The starting design is a nanobody that sits against a helix-turn-helix domain protein from Acidobacteria bacterium ADurb.Bin051. Every structure and outcome here comes from computer prediction, and none from experiment.

Target sequence: MTAHLEPWIVTLQAFAGMVDLSHRTIANDLTARDRSRRARWPEFRKVGRRWLTTTDAIRAWHDAIDPASLSPAVARAIERAKAS

Starting nanobody: EVQLVESGGGLVQAGDSLRLSCTASGRTFLIFATAWFRQAPGKEREFVSVIIPDLGIIDYADSVRGRFSISADSAKNTVYLQMNSLKPEDTAVYYCAVAAMVRLSLLGRPGQYSHWGQGTQVTVSS

Residues are numbered sequentially along each chain, not by an antibody scheme. The nanobody's CDR3 runs along the target's Glu6 to Thr11, a loop leading into a strand, and holds it largely through backbone hydrogen bonds. In CDR1, Phe32 covers target Ile9, Thr11 and Leu52, while in CDR2, Asp54 pairs with target Arg50. Each step edits the current lead, the best design so far, and all edited residues belong to the nanobody.

## Step 1: positions 32 and 112

The edits are p.Phe32Leu, at the ring covering target Ile9, Thr11 and Leu52, and p.Gln112Leu, at a CDR3 residue resting on target Trp8. The variant is a much poorer predicted binder, with no reliable placement on the target. Leucine may fill the ring's space badly, though either edit could be responsible.

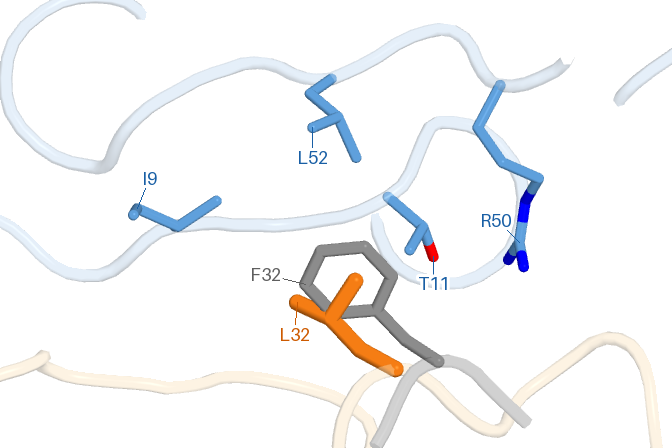
Close-up of p.Phe32Leu with target Ile9, Thr11, Arg50 and Leu52, showing the old side chain in gray, the new in orange and the target's residues in blue. The close-ups each come from a single predicted structure, whose polar contacts are dashed; a bond that most other predictions lack is treated as absent in the text.

## Step 2: positions 31, 32 and 102

Here p.Phe32Ser joins p.Ile31Ser and p.Val102Thr. The backbone of Ile31 bonds to target Arg50, and that of Val102 to target Ile9. This set is expected to reduce affinity sharply, and its binding mode is uncertain. Three hydrophobic side chains become polar, which may leave the target's greasy surface poorly covered.

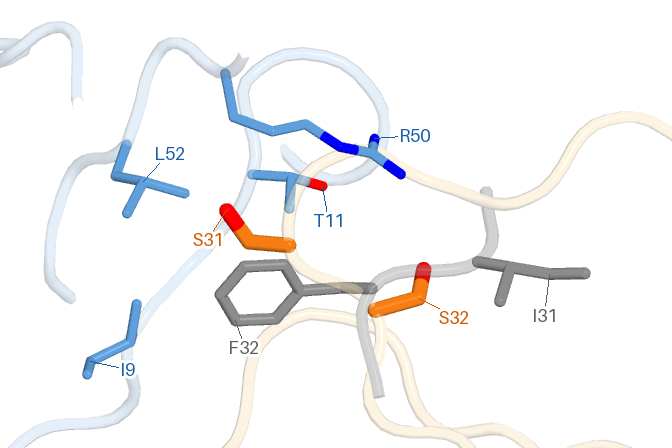
The edits p.Phe32Ser and p.Ile31Ser, overlaid on the lead's pose, with target Ile9, Thr11, Arg50 and Leu52.

## Step 3: positions 30, 100 and 105

Leu30 touches target Gln13, Ala100 hydrogen-bonds through its backbone to target Thr11, and Ser105 bonds to target Glu6. With p.Leu30Tyr, p.Ala100Ile and p.Ser105Asp, the nanobody is a far poorer predicted binder. No trustworthy complex emerges. Aspartate could repel Glu6, and branched isoleucine could crowd the target's strand.

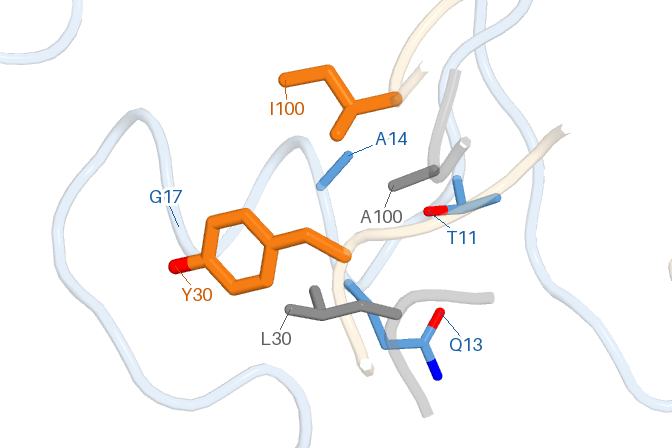
The edits p.Ala100Ile and p.Leu30Tyr with target Thr11, Gln13, Ala14 and Gly17.

## Step 4: positions 31, 101, 102 and 105

This step combines p.Ile31Trp, p.Met101Val, p.Val102Met and p.Ser105Arg. Met101 lies against target Trp8, Val10 and Met18, while the others bond to target Arg50, Ile9 and Glu6, respectively. The combination is expected to reduce affinity greatly. The prediction settles on no clear arrangement, but valine's shorter reach at 101 is one plausible cost.

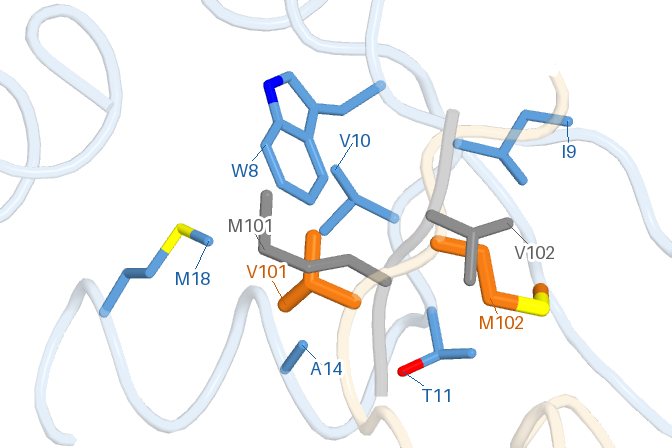
The edits p.Met101Val and p.Val102Met, overlaid on the lead's pose, with target Trp8, Ile9, Val10 and Met18.

## Step 5: positions 31, 32, 104 and 105

In CDR1, p.Ile31Phe and p.Phe32Val shift the ring by one position. In CDR3, p.Leu104Phe and p.Ser105Tyr replace residues bonded to target Glu6, with Leu104 also touching target Ile9. The result is a much poorer predicted binder whose position is unresolved. A neighboring ring may be no substitute for Phe32, and the CDR3 aromatics may be too bulky.

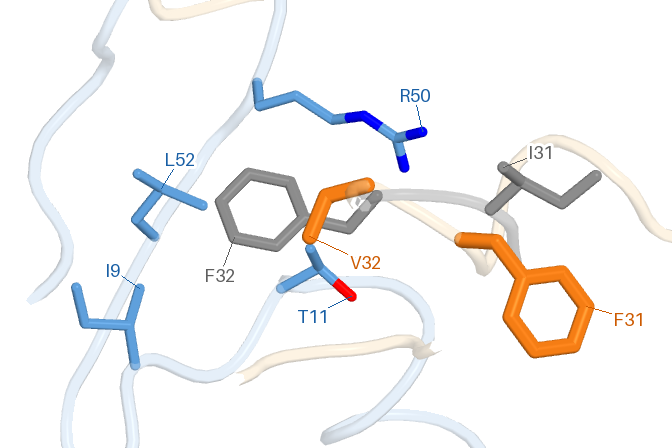
The edits p.Phe32Val and p.Ile31Phe, overlaid on the lead's pose, with target Ile9, Thr11, Arg50 and Leu52.

## Step 6: positions 32, 55 and 102

The edits p.Phe32Gly and p.Val102Ala shrink residues that meet target Ile9, and p.Leu55Pro replaces one that grazes target Ile9, Val47 and Leu52. Together they are expected to reduce affinity steeply. Without a dependable model the cause is open, although stripping so much hydrophobic bulk near Ile9 is a reasonable suspect.

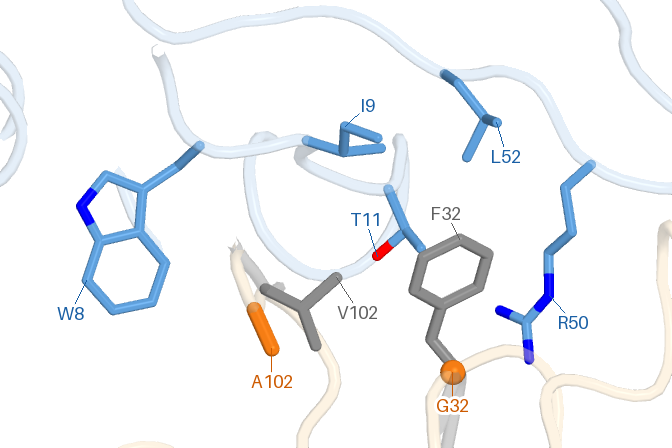
The edits p.Phe32Gly and p.Val102Ala, overlaid on the lead's pose, with target Trp8, Ile9, Thr11 and Leu52.

## Step 7: positions 54 and 102

Asp54 forms a salt bridge with target Arg50 and a hydrogen bond to the backbone of target Arg49. Pairing p.Asp54Tyr with p.Val102Leu, at the residue bonded to target Ile9, gives a far poorer predicted binder. Its docking is uncertain. Tyrosine lacks the charge that complements Arg50, and leucine favors strand geometry less than valine does, so both may contribute.

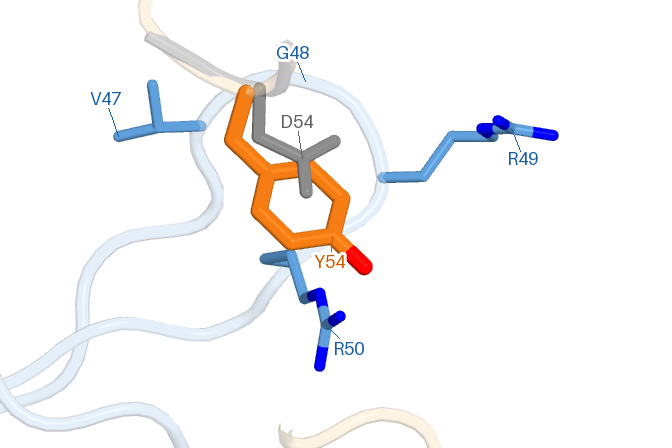
The edit p.Asp54Tyr, overlaid on the lead's pose, with target Val47, Gly48, Arg49 and Arg50.

## Step 8: positions 29, 54 and 102

Phe29 contacts target Gln13 and His23, and its backbone bonds to target Arg50. It changes through p.Phe29Leu, alongside p.Asp54Gly at the salt bridge and p.Val102Ala beside the target's strand. These edits are expected to reduce affinity heavily, and no credible complex is predicted. Losing the acid beside Arg50 is again a possible cause.

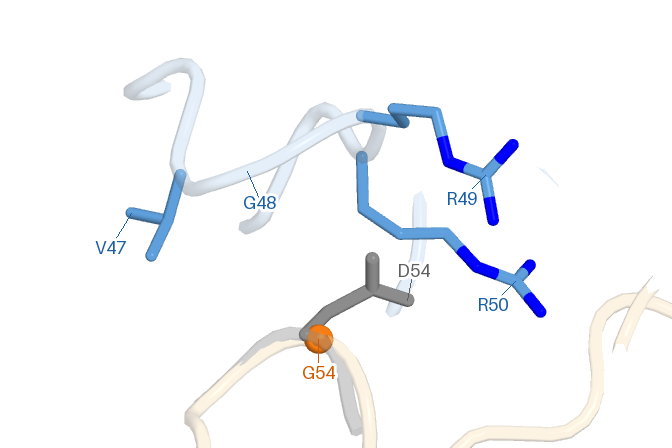
The edit p.Asp54Gly, overlaid on the lead's pose, with target Val47, Gly48, Arg49 and Arg50.

## Step 9: positions 30, 101 and 104

The edits p.Leu30His, p.Met101Ala and p.Leu104Lys replace side chains lying on target Gln13, the target's Trp8 patch and target Ile9, respectively. This nanobody is a much poorer predicted binder and cannot be placed with confidence. Alanine probably leaves a gap, and lysine brings charge to a hydrophobic contact.

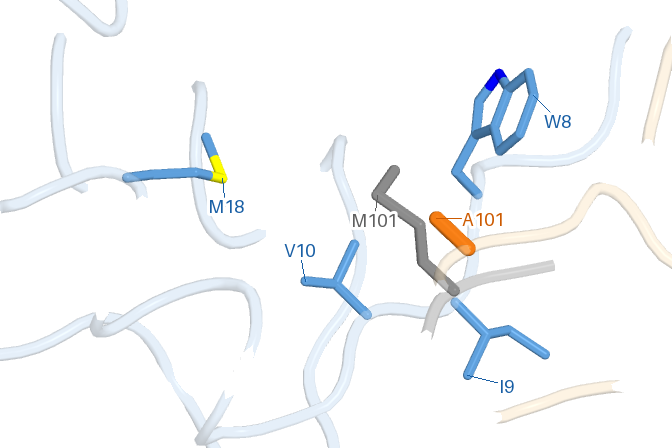
The edit p.Met101Ala with target Trp8, Ile9, Val10 and Met18.

## Step 10: positions 29, 31, 102 and 105

The edits p.Phe29Gly and p.Ile31Leu alter residues whose backbones hold target Arg50, while p.Val102Pro and p.Ser105Leu alter those holding target Ile9 and Glu6. They are expected to reduce affinity by a wide margin, leaving the binding mode undefined. Proline has no backbone NH and leucine no hydroxyl, so CDR3 may lose part of its hydrogen bonding.

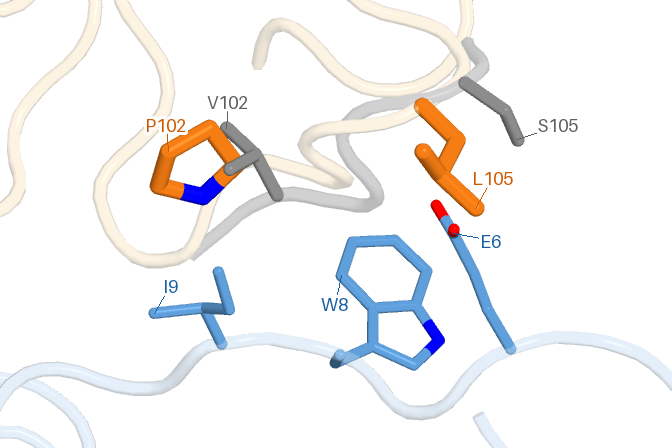
The edits p.Ser105Leu and p.Val102Pro, overlaid on the lead's pose, with target Glu6, Trp8 and Ile9.

## Step 11: positions 29 and 30

Both p.Phe29Tyr and p.Leu30Met change residues touching target Gln13, and Phe29 also reaches target His23. The pair is expected to enhance affinity, and both edits enter the current lead.

The new residues keep the old contacts. In CDR2, Asp54 gains a salt bridge to target Arg49, and Leu55 settles against target Val47. These conservative edits may let the nanobody seat a little differently, though their own contacts do not explain the gain.

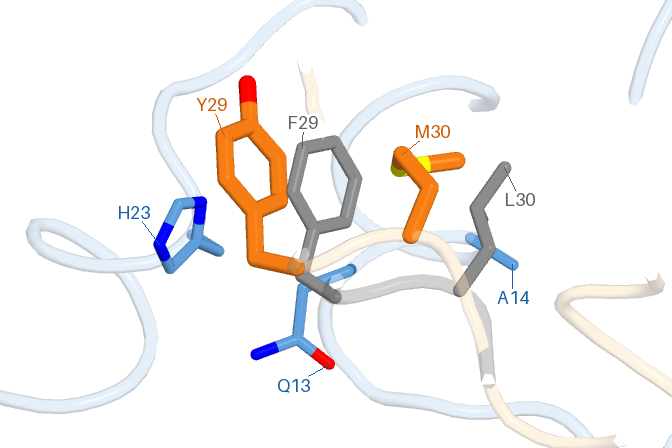
The edits p.Phe29Tyr and p.Leu30Met with target Gln13, Ala14 and His23.

## Step 12: positions 29, 103, 106 and 112

The edits are p.Tyr29Gly, p.Arg103Lys, p.Leu106Gly and p.Gln112Leu. Tyr29 touches target Gln13 and His23. Arg103 lies against target Glu6 and Trp8 and bonds to the target backbone at Glu6 and Ala81. Leu106 has no lasting contact, and Gln112 rests on target Trp8. The variant is a better predicted binder and becomes the current lead.

Gly29 loses the ring's contacts but keeps the backbone bond to target Arg50. Lys103 stays against Glu6 and Trp8, but now bonds to the backbone of target Ser84 instead. Gly106 remains out of contact, and the CDR2 gains of step 11 disappear. Leu112 may suit Trp8's ring better than polar glutamine does, but no edit can be credited alone. Its tolerance here points toward p.Phe32Leu as the trouble in step 1.

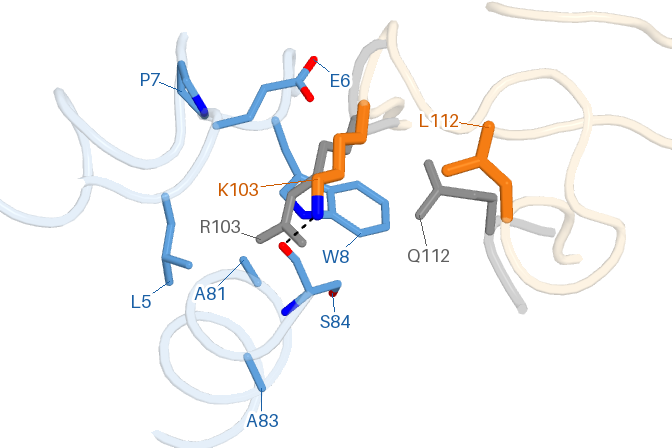
The edits p.Arg103Lys and p.Gln112Leu with target Glu6, Trp8, Ala81 and Ser84.

## Step 13: positions 54, 55, 100 and 105

In CDR2, p.Asp54Glu lengthens the acid facing target Arg50, and p.Leu55Ser replaces a residue brushing target Ile9, Val47 and Leu52. In CDR3, p.Ala100Lys and p.Ser105Ile change the partners of target Thr11 and Glu6. The set is expected to reduce affinity markedly, and no reliable structure results. Keeping the charge at 54 is not enough here, perhaps because reach matters or because the other edits dominate.

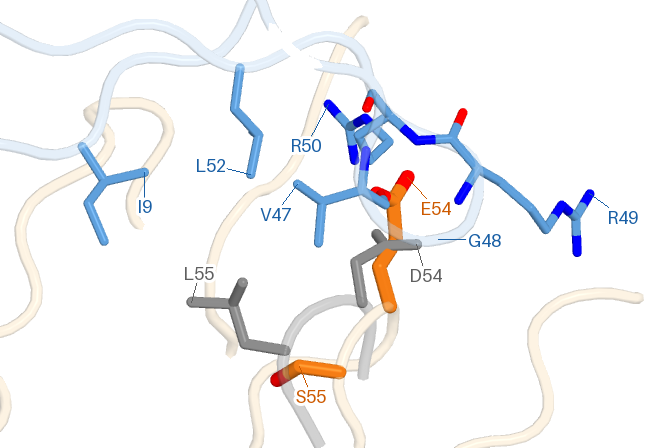
The edits p.Asp54Glu and p.Leu55Ser, overlaid on the lead's pose, with target Val47, Arg49, Arg50 and Leu52.

## Step 14: positions 32, 102 and 112

This step applies p.Phe32Gln over target Ile9, Thr11 and Leu52, p.Val102Ile at the backbone bond to target Ile9, and p.Leu112Tyr beside target Trp8. It yields a far poorer predicted binder with an uncertain orientation. A polar amide in place of the ring seems the likeliest cost.

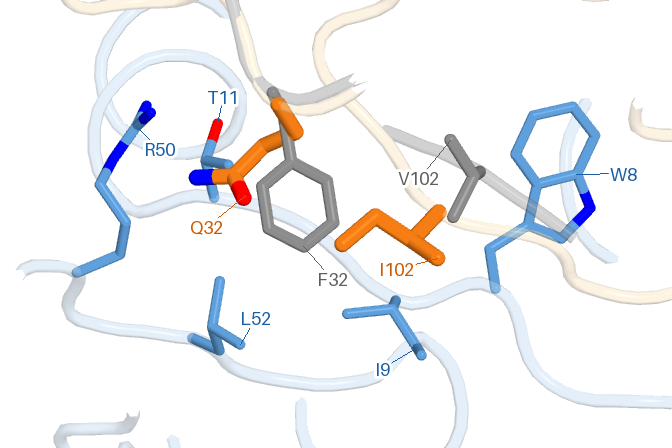
The edits p.Phe32Gln and p.Val102Ile, overlaid on the lead's pose, with target Trp8, Ile9, Thr11 and Leu52.

## Step 15: positions 32 and 54

The edit p.Phe32Leu returns, now with p.Asp54Val at the residue holding target Arg49 and Arg50. A large reduction in affinity is expected. Leu32 still touches target Ile9 and Thr11 but no longer reaches Leu52. Val54 rests against target Val47 and Arg50, without the salt bridge or hydrogen bond. Both losses probably contribute.

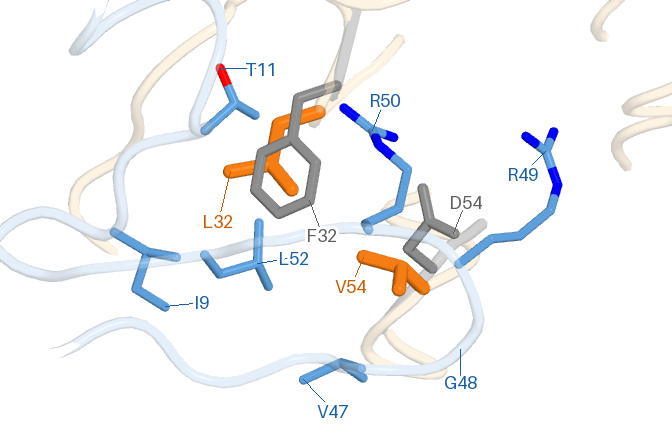
The edits p.Phe32Leu and p.Asp54Val with target Ile9, Thr11, Val47, Arg50 and Leu52.

## Step 16: positions 31, 54, 104 and 105

The edits p.Ile31Glu and p.Asp54Pro change partners of target Arg50, while p.Leu104Tyr and p.Ser105Thr change partners of target Glu6. The variant is a much poorer predicted binder, and its contacts cannot be read reliably. An acid at 31 apparently fails to make up for these changes, which include removing the acid at 54.

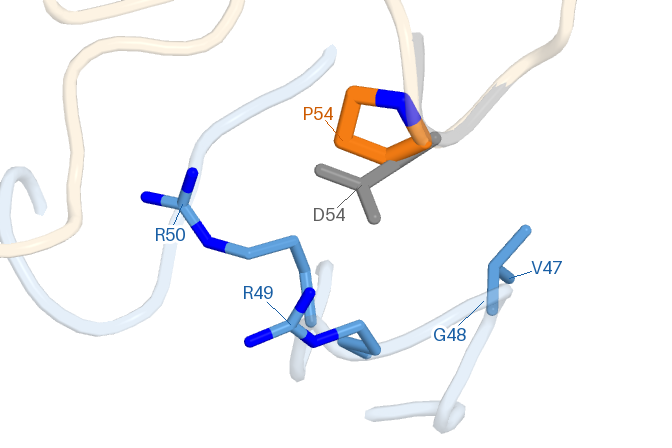
The edit p.Asp54Pro, overlaid on the lead's pose, with target Val47, Gly48, Arg49 and Arg50.

## Step 17: positions 30, 31 and 100

Met30 touches target Gln13, while the backbones of Ile31 and Ala100 bond to target Arg50 and Thr11. The edits p.Met30Asp, p.Ile31Val and p.Ala100Asn are expected to enhance affinity, and all pass into the current lead.

Asp30 only skims Gln13, but Val31 and Asn100 preserve the backbone bonds. Asn100 adds contact with target Ala14, and Phe32 now also lies against target Arg50. Compact asparagine may fit where isoleucine and lysine would crowd, although none of these is tested alone.

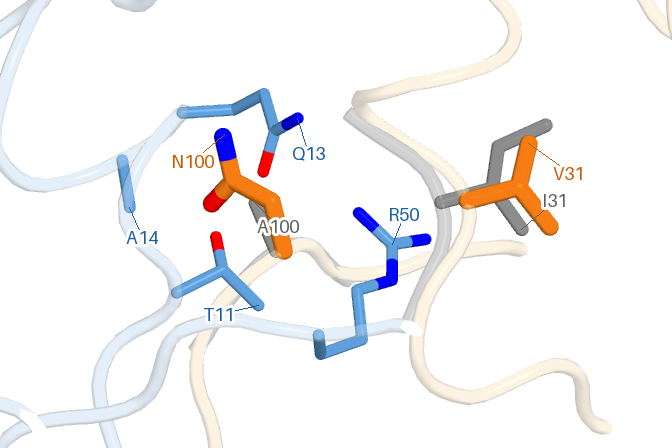
The edits p.Ala100Asn and p.Ile31Val with target Thr11, Gln13, Ala14 and Arg50.

## Step 18: positions 54 and 103

Here p.Asp54Leu replaces the acid paired with target Arg50, and p.Lys103Arg restores the original residue beside target Glu6 and Trp8. The result is a poorer predicted binder. Arg103 touches the same residues as lysine. Leu54 contacts target Val47, Arg50 and Leu52 but loses the polar bonds, and Phe32 loses its contact with Arg50. Hydrophobic contact seems an inadequate replacement for the charge pair.

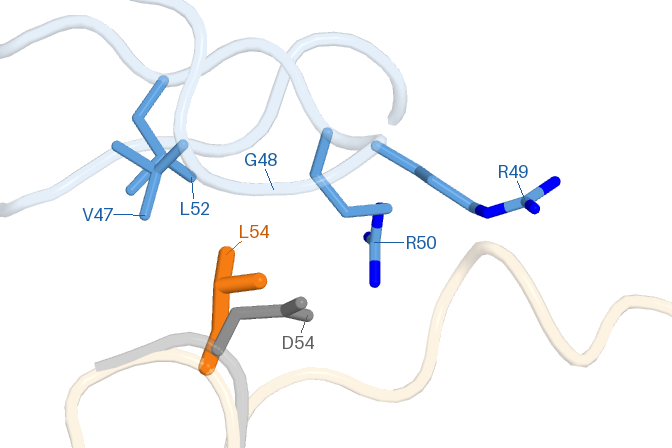
The edit p.Asp54Leu with target Val47, Arg49, Arg50 and Leu52.

## The best design and what the target wants

The lead from step 17 is the best overall, a far better predicted binder than the start, with a confidently modelled interface. It carries p.Phe29Gly, p.Leu30Asp, p.Ile31Val, p.Ala100Asn, p.Arg103Lys, p.Leu106Gly and p.Gln112Leu.

Final sequence: EVQLVESGGGLVQAGDSLRLSCTASGRTGDVFATAWFRQAPGKEREFVSVIIPDLGIIDYADSVRGRFSISADSAKNTVYLQMNSLKPEDTAVYYCAVANMVKLSGLGRPGLYSHWGQGTQVTVSS

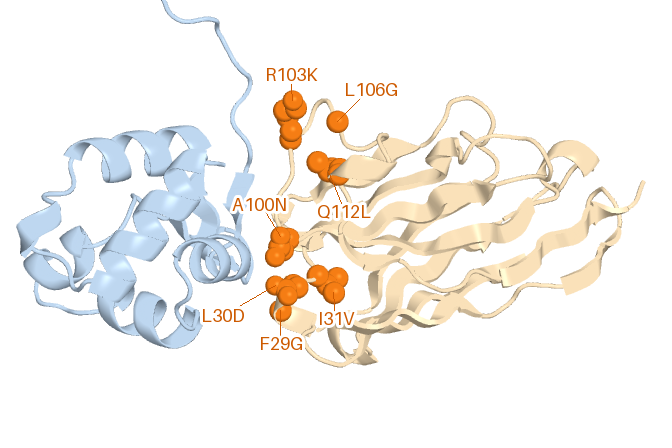
The whole final complex, with the target pale blue, the nanobody pale orange and side chains that differ from the start as orange spheres.

The predictions favor a CDR3 that keeps its backbone bonds to target Glu6, Ile9 and Thr11. That means compact Asn100, strand-friendly Val102, hydrophobic Leu104 and small, hydrogen-bonding Ser105. Long, flexible Met101 covers target Trp8, Val10, Ala14 and Met18, and Lys103 and Leu112 also lie against Trp8.

The modelled interface further rests on an aromatic ring at 32, spanning target Ile9, Thr11, Arg50 and Leu52, and a short acid at 54 facing target Arg50. Positions 29 and 31 bond to Arg50 through their backbones and can be small, while 30 accepts varied chemistry.

Every variant that changes 32, 54, 101, 102, 104 or 105 fares worse, although always with other edits alongside. The predictions therefore argue against shrinking the hydrophobic anchors, removing the acid at 54, or adding bulk or proline where CDR3 follows the target's backbone.